# Tuning an antibody against a DUF2564 family protein

The target, a DUF2564 family protein from Bacillaceae: MTRPSEERYGYNELKQVEMAIKSAEHMVGQATRSMDEGQLQAATQALEDAKKQYYDAFSHQTGVDQAFFEFSSELIDKLSHQLDEARD

The starting antibody Fv, with its heavy and light variable domains: VH: EVQLVESGGGLVQPGGSLRLSCAASGFKIRIYRIHWVRQAPGKGLEWVAEFNHLEREKYYADSVKGRFTISADTSKNTAYLQMNSLRAEDTAVYYCARLPDKNLPPNSPNNREYWGQGTLVTVSS VL: DIQMTQSPSSLSASVGDRVTITCRASQSIDDALAWYQQKPGKAPKLLIYSADNLESGVPSRFSGSRSGTDFTLTISSLQPEDFATYYCQQYDDSPYTFGQGTKVEIK

Predicted structure:
Amino acid sequence: MTRPSEERYGYNELKQVEMAIKSAEHMVGQATRSMDEGQLQAATQALEDAKKQYYDAFSHQTGVDQAFFEFSSELIDKLSHQLDEARD
Amino acid sequence: EVQLVESGGGLVQPGGSLRLSCAASGFKIRIYRIHWVRQAPGKGLEWVAEFNHLEREKYYADSVKGRFTISADTSKNTAYLQMNSLRAEDTAVYYCARLPDKNLPPNSPNNREYWGQGTLVTVSS
Amino acid sequence: DIQMTQSPSSLSASVGDRVTITCRASQSIDDALAWYQQKPGKAPKLLIYSADNLESGVPSRFSGSRSGTDFTLTISSLQPEDFATYYCQQYDDSPYTFGQGTKVEIK
């Protein structure tokens, strides 16, 4: 099973990472505004799911999409920091 | 282009503390696992610690658990090894490194090894 | 922890000799085994990764092999620049333990 010859498998994997990060960003924003413990836990889980998808995609890439991964890691890190501060 | 530069080594008395720095260039430490490896004079290599910043994963050798703490400042692209309660057996050259990762493709540019030049820590009365 | 038992601790050989160094893992590590070369005063240099894959720029006289938990580094025809200490390292699970090292000396 090679990287998709139609770019669709590789594109779909990166798009799934992008969507997971956007979902986590939305949930983190809601949770940090409400400070509801249930929402904070849900945001934490969404961020962990985004990290898993990020690393799965990263393990399949050979450096072609380096800028995507560097940018995505910065977003994930900022969201992690926001959740850390909210749970303080 | 990728470089790792250790600093902060020196002479310290037993029970003392020291913080080592590992300044990285050519890559972001946020997305790569950073390792610390030490080598006592005339001895073999000993793995000390590793840190994956993004996953918040830190692991330590039993010989240093509770005394050493690995961390990073991603804005400075620098990893740190805080060494407390130092003992004579901690005397070594300390390297920071990117090492082979079984979770990355073996031939990937993301899975290449790099070592710093090392910094000497001497713990002596 | 995974123990890496490396042998021999040292050996003497002549230029052109075939040299074999072994490491045994205390449990299965699949192929997560690296071999390093270290010269005095220098950081280690990766030779072999994933048990038998040659790192870019490493001469083809170096090779690695695996049989179960036994791993072998072979230098098919020893050269003067191969004077060094060699280490195996497992990277299957933390802590990423090294073997004790093998010093290769030229007769």

The site is a mostly helical surface. Target Y54, Y55 and F58 form an aromatic patch, while target E70, E74, D77 and D84 make an acidic stretch around S73. Just beyond target S59 lies a loop carrying Q61 and T62. The starting antibody meets this surface with its three heavy-chain binding loops, CDR-H1, CDR-H2 and CDR-H3.

All structures and binding outcomes here are computed rather than measured. Residues are numbered sequentially along each chain, and each mutant is compared with the parent sequence, meaning the best design so far.

## Heavy Y32→T and E55→I

Problem: Do heavy Y32→T and E55→I make the antibody stick better?

Solution: No, predicted binding gets worse. In the parent sequence, heavy Y32 rests against target F58 and hydrogen-bonds to target Q66, while heavy E55 touches target Y55. The mutant cannot be placed reliably, and either substitution could be responsible. Both are dropped.

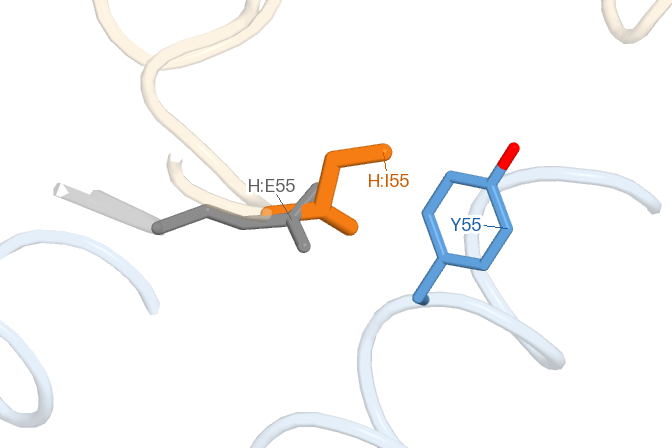
Heavy E55→I beside target Y55, with the old side chain gray, the new one orange and the target blue. Throughout, dashed lines are the polar contacts of just the one model drawn; some don't hold up in repeat predictions, and the text doesn't count them.

## Heavy I31→S

Problem: Is heavy I31→S predicted to give the better binder?

Solution: No, it is predicted to be worse, so isoleucine stays. Heavy I31 in CDR-H1 leans on target F58. A small, polar serine may give up that hydrophobic contact, though there is no dependable pose to confirm this.

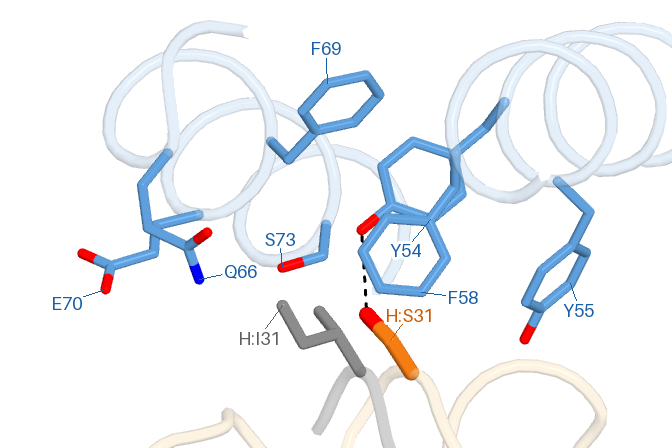
Heavy I31→S near target Y54, Y55 and F58.

## Heavy R30→S and H53→S

Problem: Do heavy R30→S and H53→S raise binding?

Solution: They don't; they lower predicted binding and are discarded. Heavy R30 hydrogen-bonds to target S73 and lies along E74 and D77, while heavy H53 hydrogen-bonds to target D77. Serines may be too short to reach this helix.

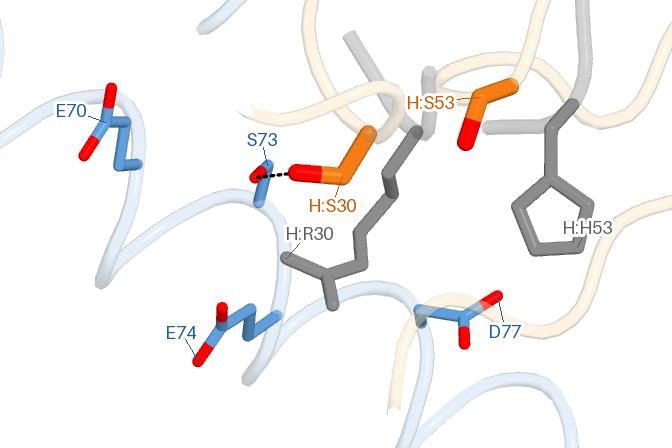
Heavy R30→S and H53→S beside target S73, E74 and D77.

## Heavy P105→T

Problem: Does heavy P105→T make a stronger or a weaker binder?

Solution: A stronger one, by prediction. Heavy P105 in CDR-H3 simply rests on target S59. Threonine forms a backbone-to-backbone hydrogen bond with that residue and also bonds to its backbone through the side chain. Proline has neither a backbone NH nor a hydroxyl, which plausibly explains the gain. Heavy T105 joins the parent sequence.

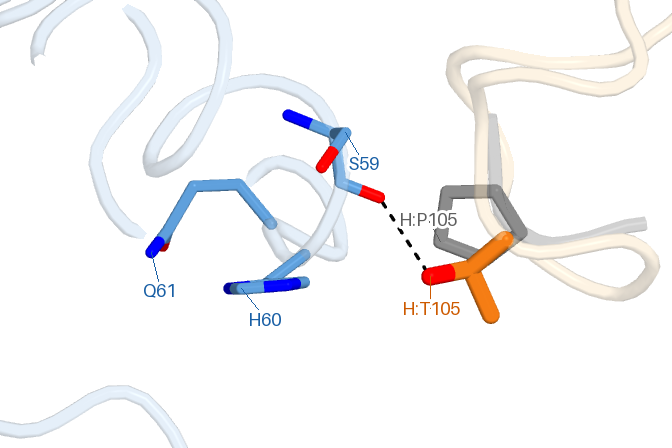
Heavy P105→T beside target S59, H60 and Q61.

## Heavy L104→I and S108→F

Problem: Would I regret ordering heavy L104→I with S108→F?

Solution: Probably, since modelled binding gets worse. Heavy L104 nestles against target F58 and S59, and heavy S108 hydrogen-bonds to the backbone of target Q61. Isoleucine branches differently and phenylalanine has no hydroxyl, so either could disturb the fit. Neither is kept.

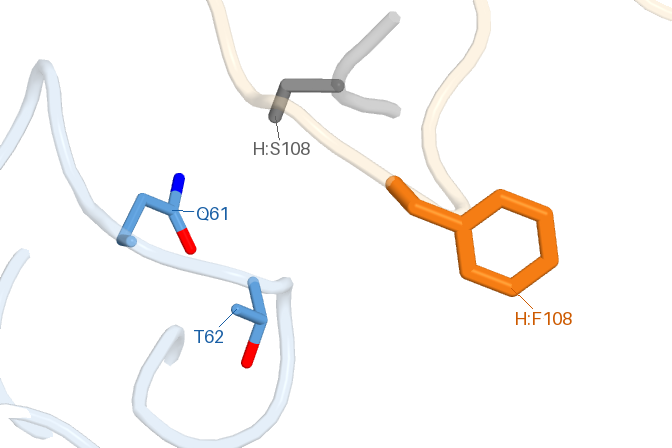
Heavy S108→F beside target Q61 and T62.

## Heavy S108→N

Problem: Could heavy S108→N boost affinity?

Solution: No, predicted binding stays about level. Asparagine trades serine's hydrogen bond to the target Q61 backbone for bonds to the backbone of target F58 and S59. It still touches target Q61, and heavy T105 gains contact with target H60. One polar arrangement seems as useful as the other, and the parent sequence keeps serine.

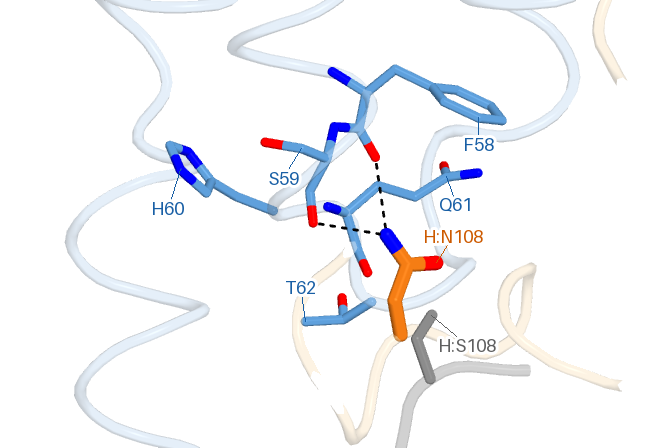
Heavy S108→N near target F58, S59 and Q61.

## Heavy I31→S in the T105 background

Problem: With heavy T105 in place, does heavy I31→S make the antibody stick better?

Solution: Yes, predicted binding improves, and serine is carried forward. It preserves isoleucine's contact with target F58, touches and hydrogen-bonds to target Y54, and bonds through its backbone to target Y55. Only heavy P105→T separates this mutant from the earlier I31→S, so perhaps a better-anchored CDR-H3 lets the serine settle where its hydroxyl is useful.

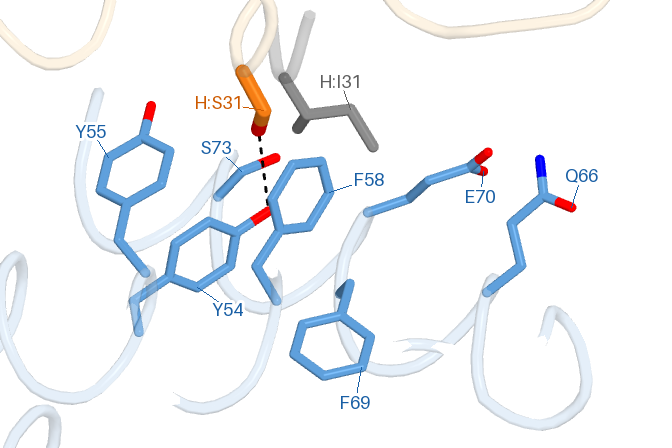
Heavy I31→S among target Y54, Y55 and F58.

## Heavy R30→S

Problem: Is heavy R30→S alone predicted to give the better binder?

Solution: No, it is predicted to be far worse and is rejected. Heavy R30 now forms a salt bridge with target D77 as well as its hydrogen bond to target S73. No trustworthy pose emerges for serine, which lacks the charge for the first and may lack the reach for the second.

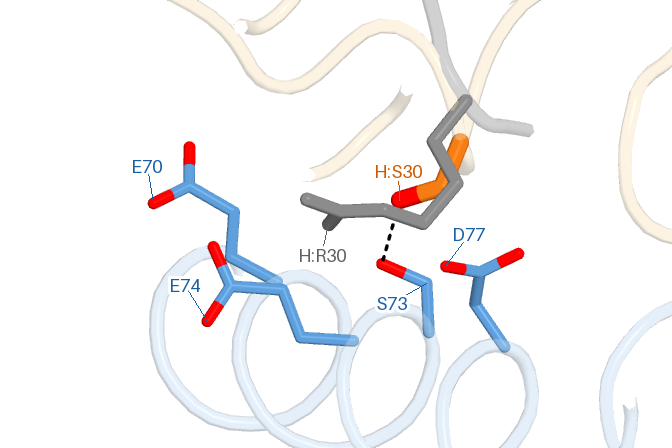
Heavy R30→S facing target S73, E74 and D77.

## Heavy H53→Y and T105→N

Problem: Do heavy H53→Y and T105→N raise binding?

Solution: They don't; computed binding falls, and the parent sequence stands. Heavy H53 hydrogen-bonds to target D77, and heavy T105 to the backbone of target S59. Both replacements can form hydrogen bonds too, so the trouble may be geometry at either position.

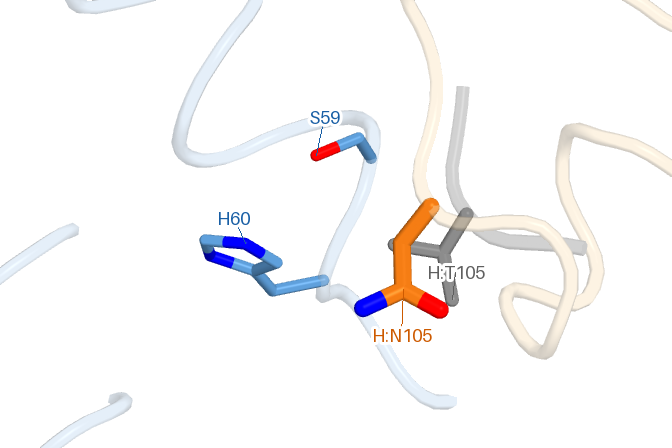
Heavy T105→N beside target S59 and H60.

## Heavy E55→F

Problem: Is the heavy E55→F mutant a stronger or a weaker binder than the parent sequence?

Solution: A much weaker one in the prediction, so glutamate stays. Heavy E55 in CDR-H2 lies against target Y55, seemingly a natural partner for another aromatic ring. Yet the mutant has no reliable pose, and the contacts do not explain the loss.

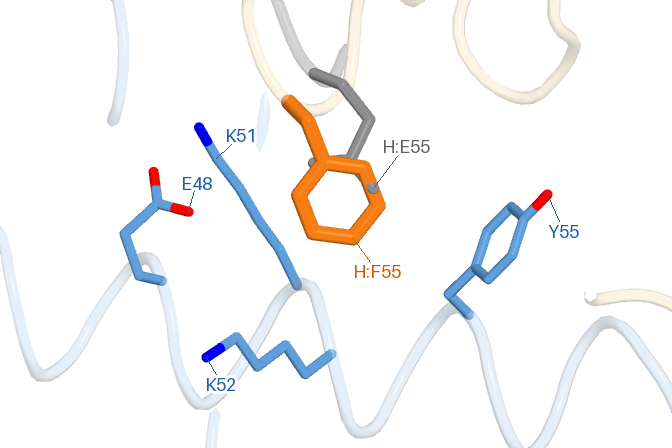
Heavy E55→F near target E48, K51, K52 and Y55.

## Heavy N110→F

Problem: Is heavy N110→F an order I would regret?

Solution: Probably, as predicted binding gets far worse. Heavy N110 sits against target F58 and hydrogen-bonds to its backbone. A phenylalanine side chain cannot make that bond and may crowd the neighbouring loop. Asparagine is retained.

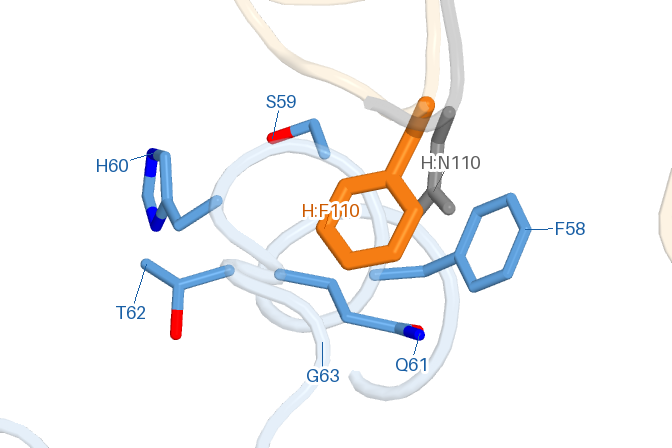
Heavy N110→F, overlaid on the parent's pose, near target F58, Q61 and T62.

## Heavy S31→N and Y32→M

Problem: Could heavy S31→N with Y32→M boost affinity?

Solution: No, the pair is expected to reduce it sharply and is set aside. Heavy S31 engages target Y54, Y55 and F58, and heavy Y32 also touches target F58. Asparagine may be too large for the spot, or methionine a poor stand-in for a ring; this mutant cannot separate the two.

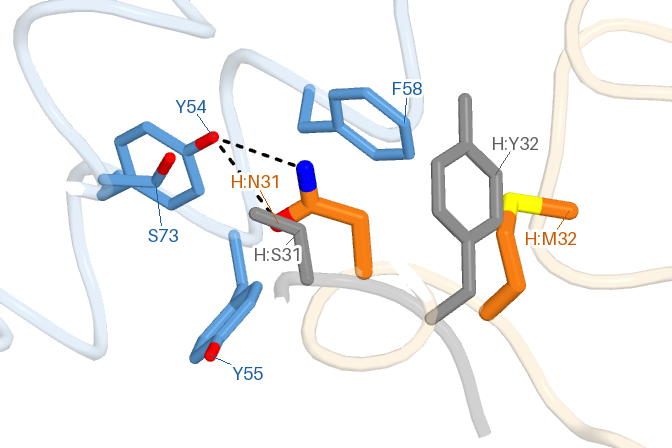
Heavy S31→N and Y32→M beside target Y54, Y55 and F58.

## Heavy R30→Y and L54→T

Problem: Do heavy R30→Y and L54→T help the antibody hold on?

Solution: No, modelled binding is far worse, and neither is adopted. Heavy L54 fits among target Y54, Y55, S73, I76 and D77, with its backbone bonded to target K51. A smaller, more polar threonine may fill that space poorly. Tyrosine, meanwhile, may not reproduce the polar contacts of heavy R30 with target S73 and D77.

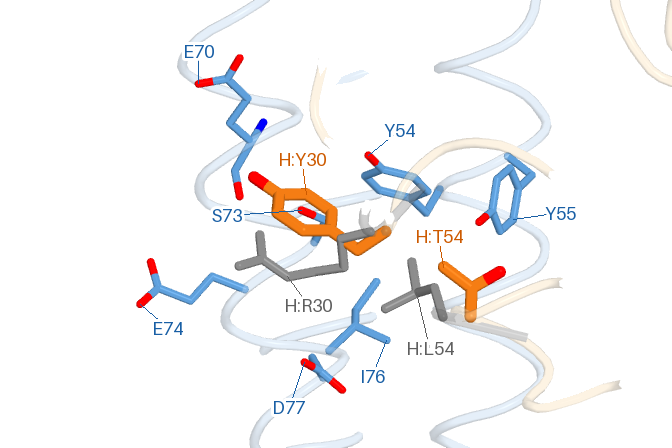
Heavy R30→Y and L54→T, overlaid on the parent's pose, near target Y54, Y55, S73 and D77.

## Heavy R30→N and D101→N

Problem: Is the mutant with heavy R30→N and D101→N predicted to be the better binder?

Solution: Yes, it is predicted to be better, and both enter the parent sequence. Heavy N30 keeps the hydrogen bond to target S73 but lets go of E74 and D77. Heavy K28 gains a salt bridge with target E74, which may offset the one lost. Heavy S31 also settles against target Y55, while heavy L54 loses touch with target Y54.

Heavy position 101 has no consistent target contact before or after, though removing its negative charge could help indirectly. The credit cannot be divided between the substitutions.

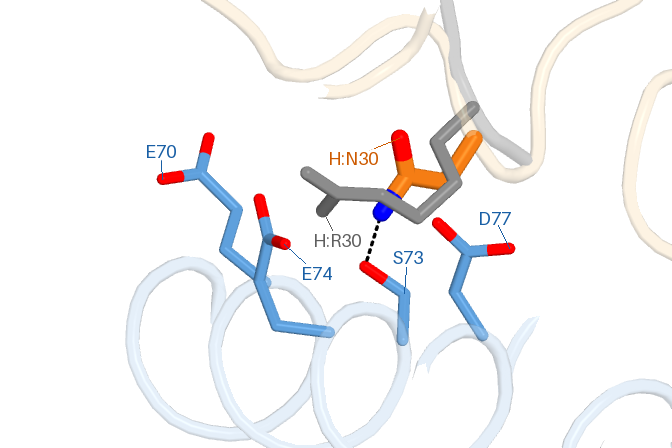
Heavy R30→N beside target S73, E74 and D77.

## Heavy S108→Y

Problem: Does heavy S108→Y raise binding?

Solution: It doesn't; predicted binding drops steeply, so serine stays. Serine and asparagine both hydrogen-bond to the target backbone from here, whereas both mutants carrying a ring fare poorly. This suggests there is little room beside target Q61.

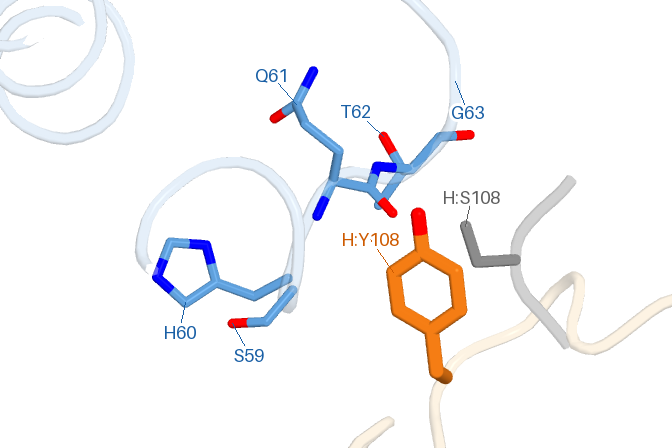
Heavy S108→Y, overlaid on the parent's pose, near target H60, Q61 and T62.

## Heavy E55→F and N103→E

Problem: Do heavy E55→F and N103→E make a stronger or a weaker binder?

Solution: A stronger one, as modelled, and both are kept. Where glutamate touches only target Y55, heavy F55 also lies against target K51 and K52, whose long hydrocarbon stems can suit a ring. Heavy N103 merely grazes target S59, but heavy E103 presses on target Y55 and hydrogen-bonds to it.

Heavy N101 now bonds to target Y55 too, while heavy S31 loses its contacts there. Heavy L54 regains target Y54, and heavy N30 shifts its hydrogen bond to the backbone of target S73. Since heavy E55→F alone fares so badly in an earlier parent sequence, its fit probably depends on heavy E103, the intervening N30 and N101, or a combination.

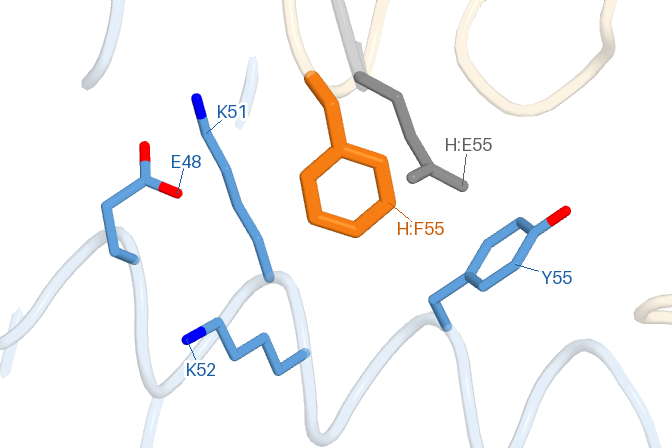
Heavy E55→F alongside target E48, K51, K52 and Y55.

## The resulting design

The best design overall: VH: EVQLVESGGGLVQPGGSLRLSCAASGFKINSYRIHWVRQAPGKGLEWVAEFNHLFREKYYADSVKGRFTISADTSKNTAYLQMNSLRAEDTAVYYCARLPNKELTPNSPNNREYWGQGTLVTVSS VL: DIQMTQSPSSLSASVGDRVTITCRASQSIDDALAWYQQKPGKAPKLLIYSADNLESGVPSRFSGSRSGTDFTLTISSLQPEDFATYYCQQYDDSPYTFGQGTKVEIK

It carries heavy R30→N, I31→S, E55→F, D101→N, N103→E and P105→T, with the light chain unchanged. It is predicted to bind far better than the start, through a confidently modelled interface.

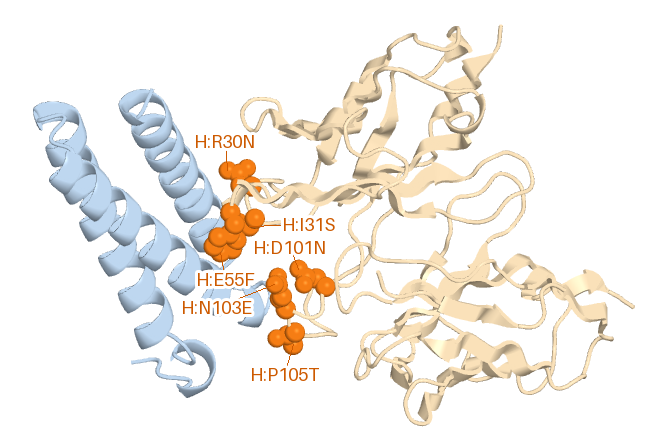
The final complex, with the target pale blue, the antibody pale orange and side chains that differ from the start as orange spheres.

## What this target wants

At the aromatic patch of target Y54, Y55 and F58, the predictions favor hydrophobic packing mixed with hydrogen bonds. Heavy Y32, L54, F55 and L104 provide rings and aliphatic side chains, while heavy S31, N101 and E103 offer polar partners for the tyrosines. Heavy S31 and F55 depend on their background and should not be assumed to transfer alone.

Along the target backbone from F58 to Q61, the predictions favor compact polar side chains: threonine at heavy 105, serine or asparagine at heavy 108, and asparagine at heavy 110. They disfavor aromatic rings at the latter two.

On the acidic helix, the favored design pairs heavy K28 and R56 with target E74 and D84, and bonds heavy H53 and framework residue T74 to target D77. Heavy 30 need not be charged, but it appears to need enough reach to hydrogen-bond with target S73. Arginine and asparagine both manage that in the models, while shortening the side chain to serine is a change to avoid.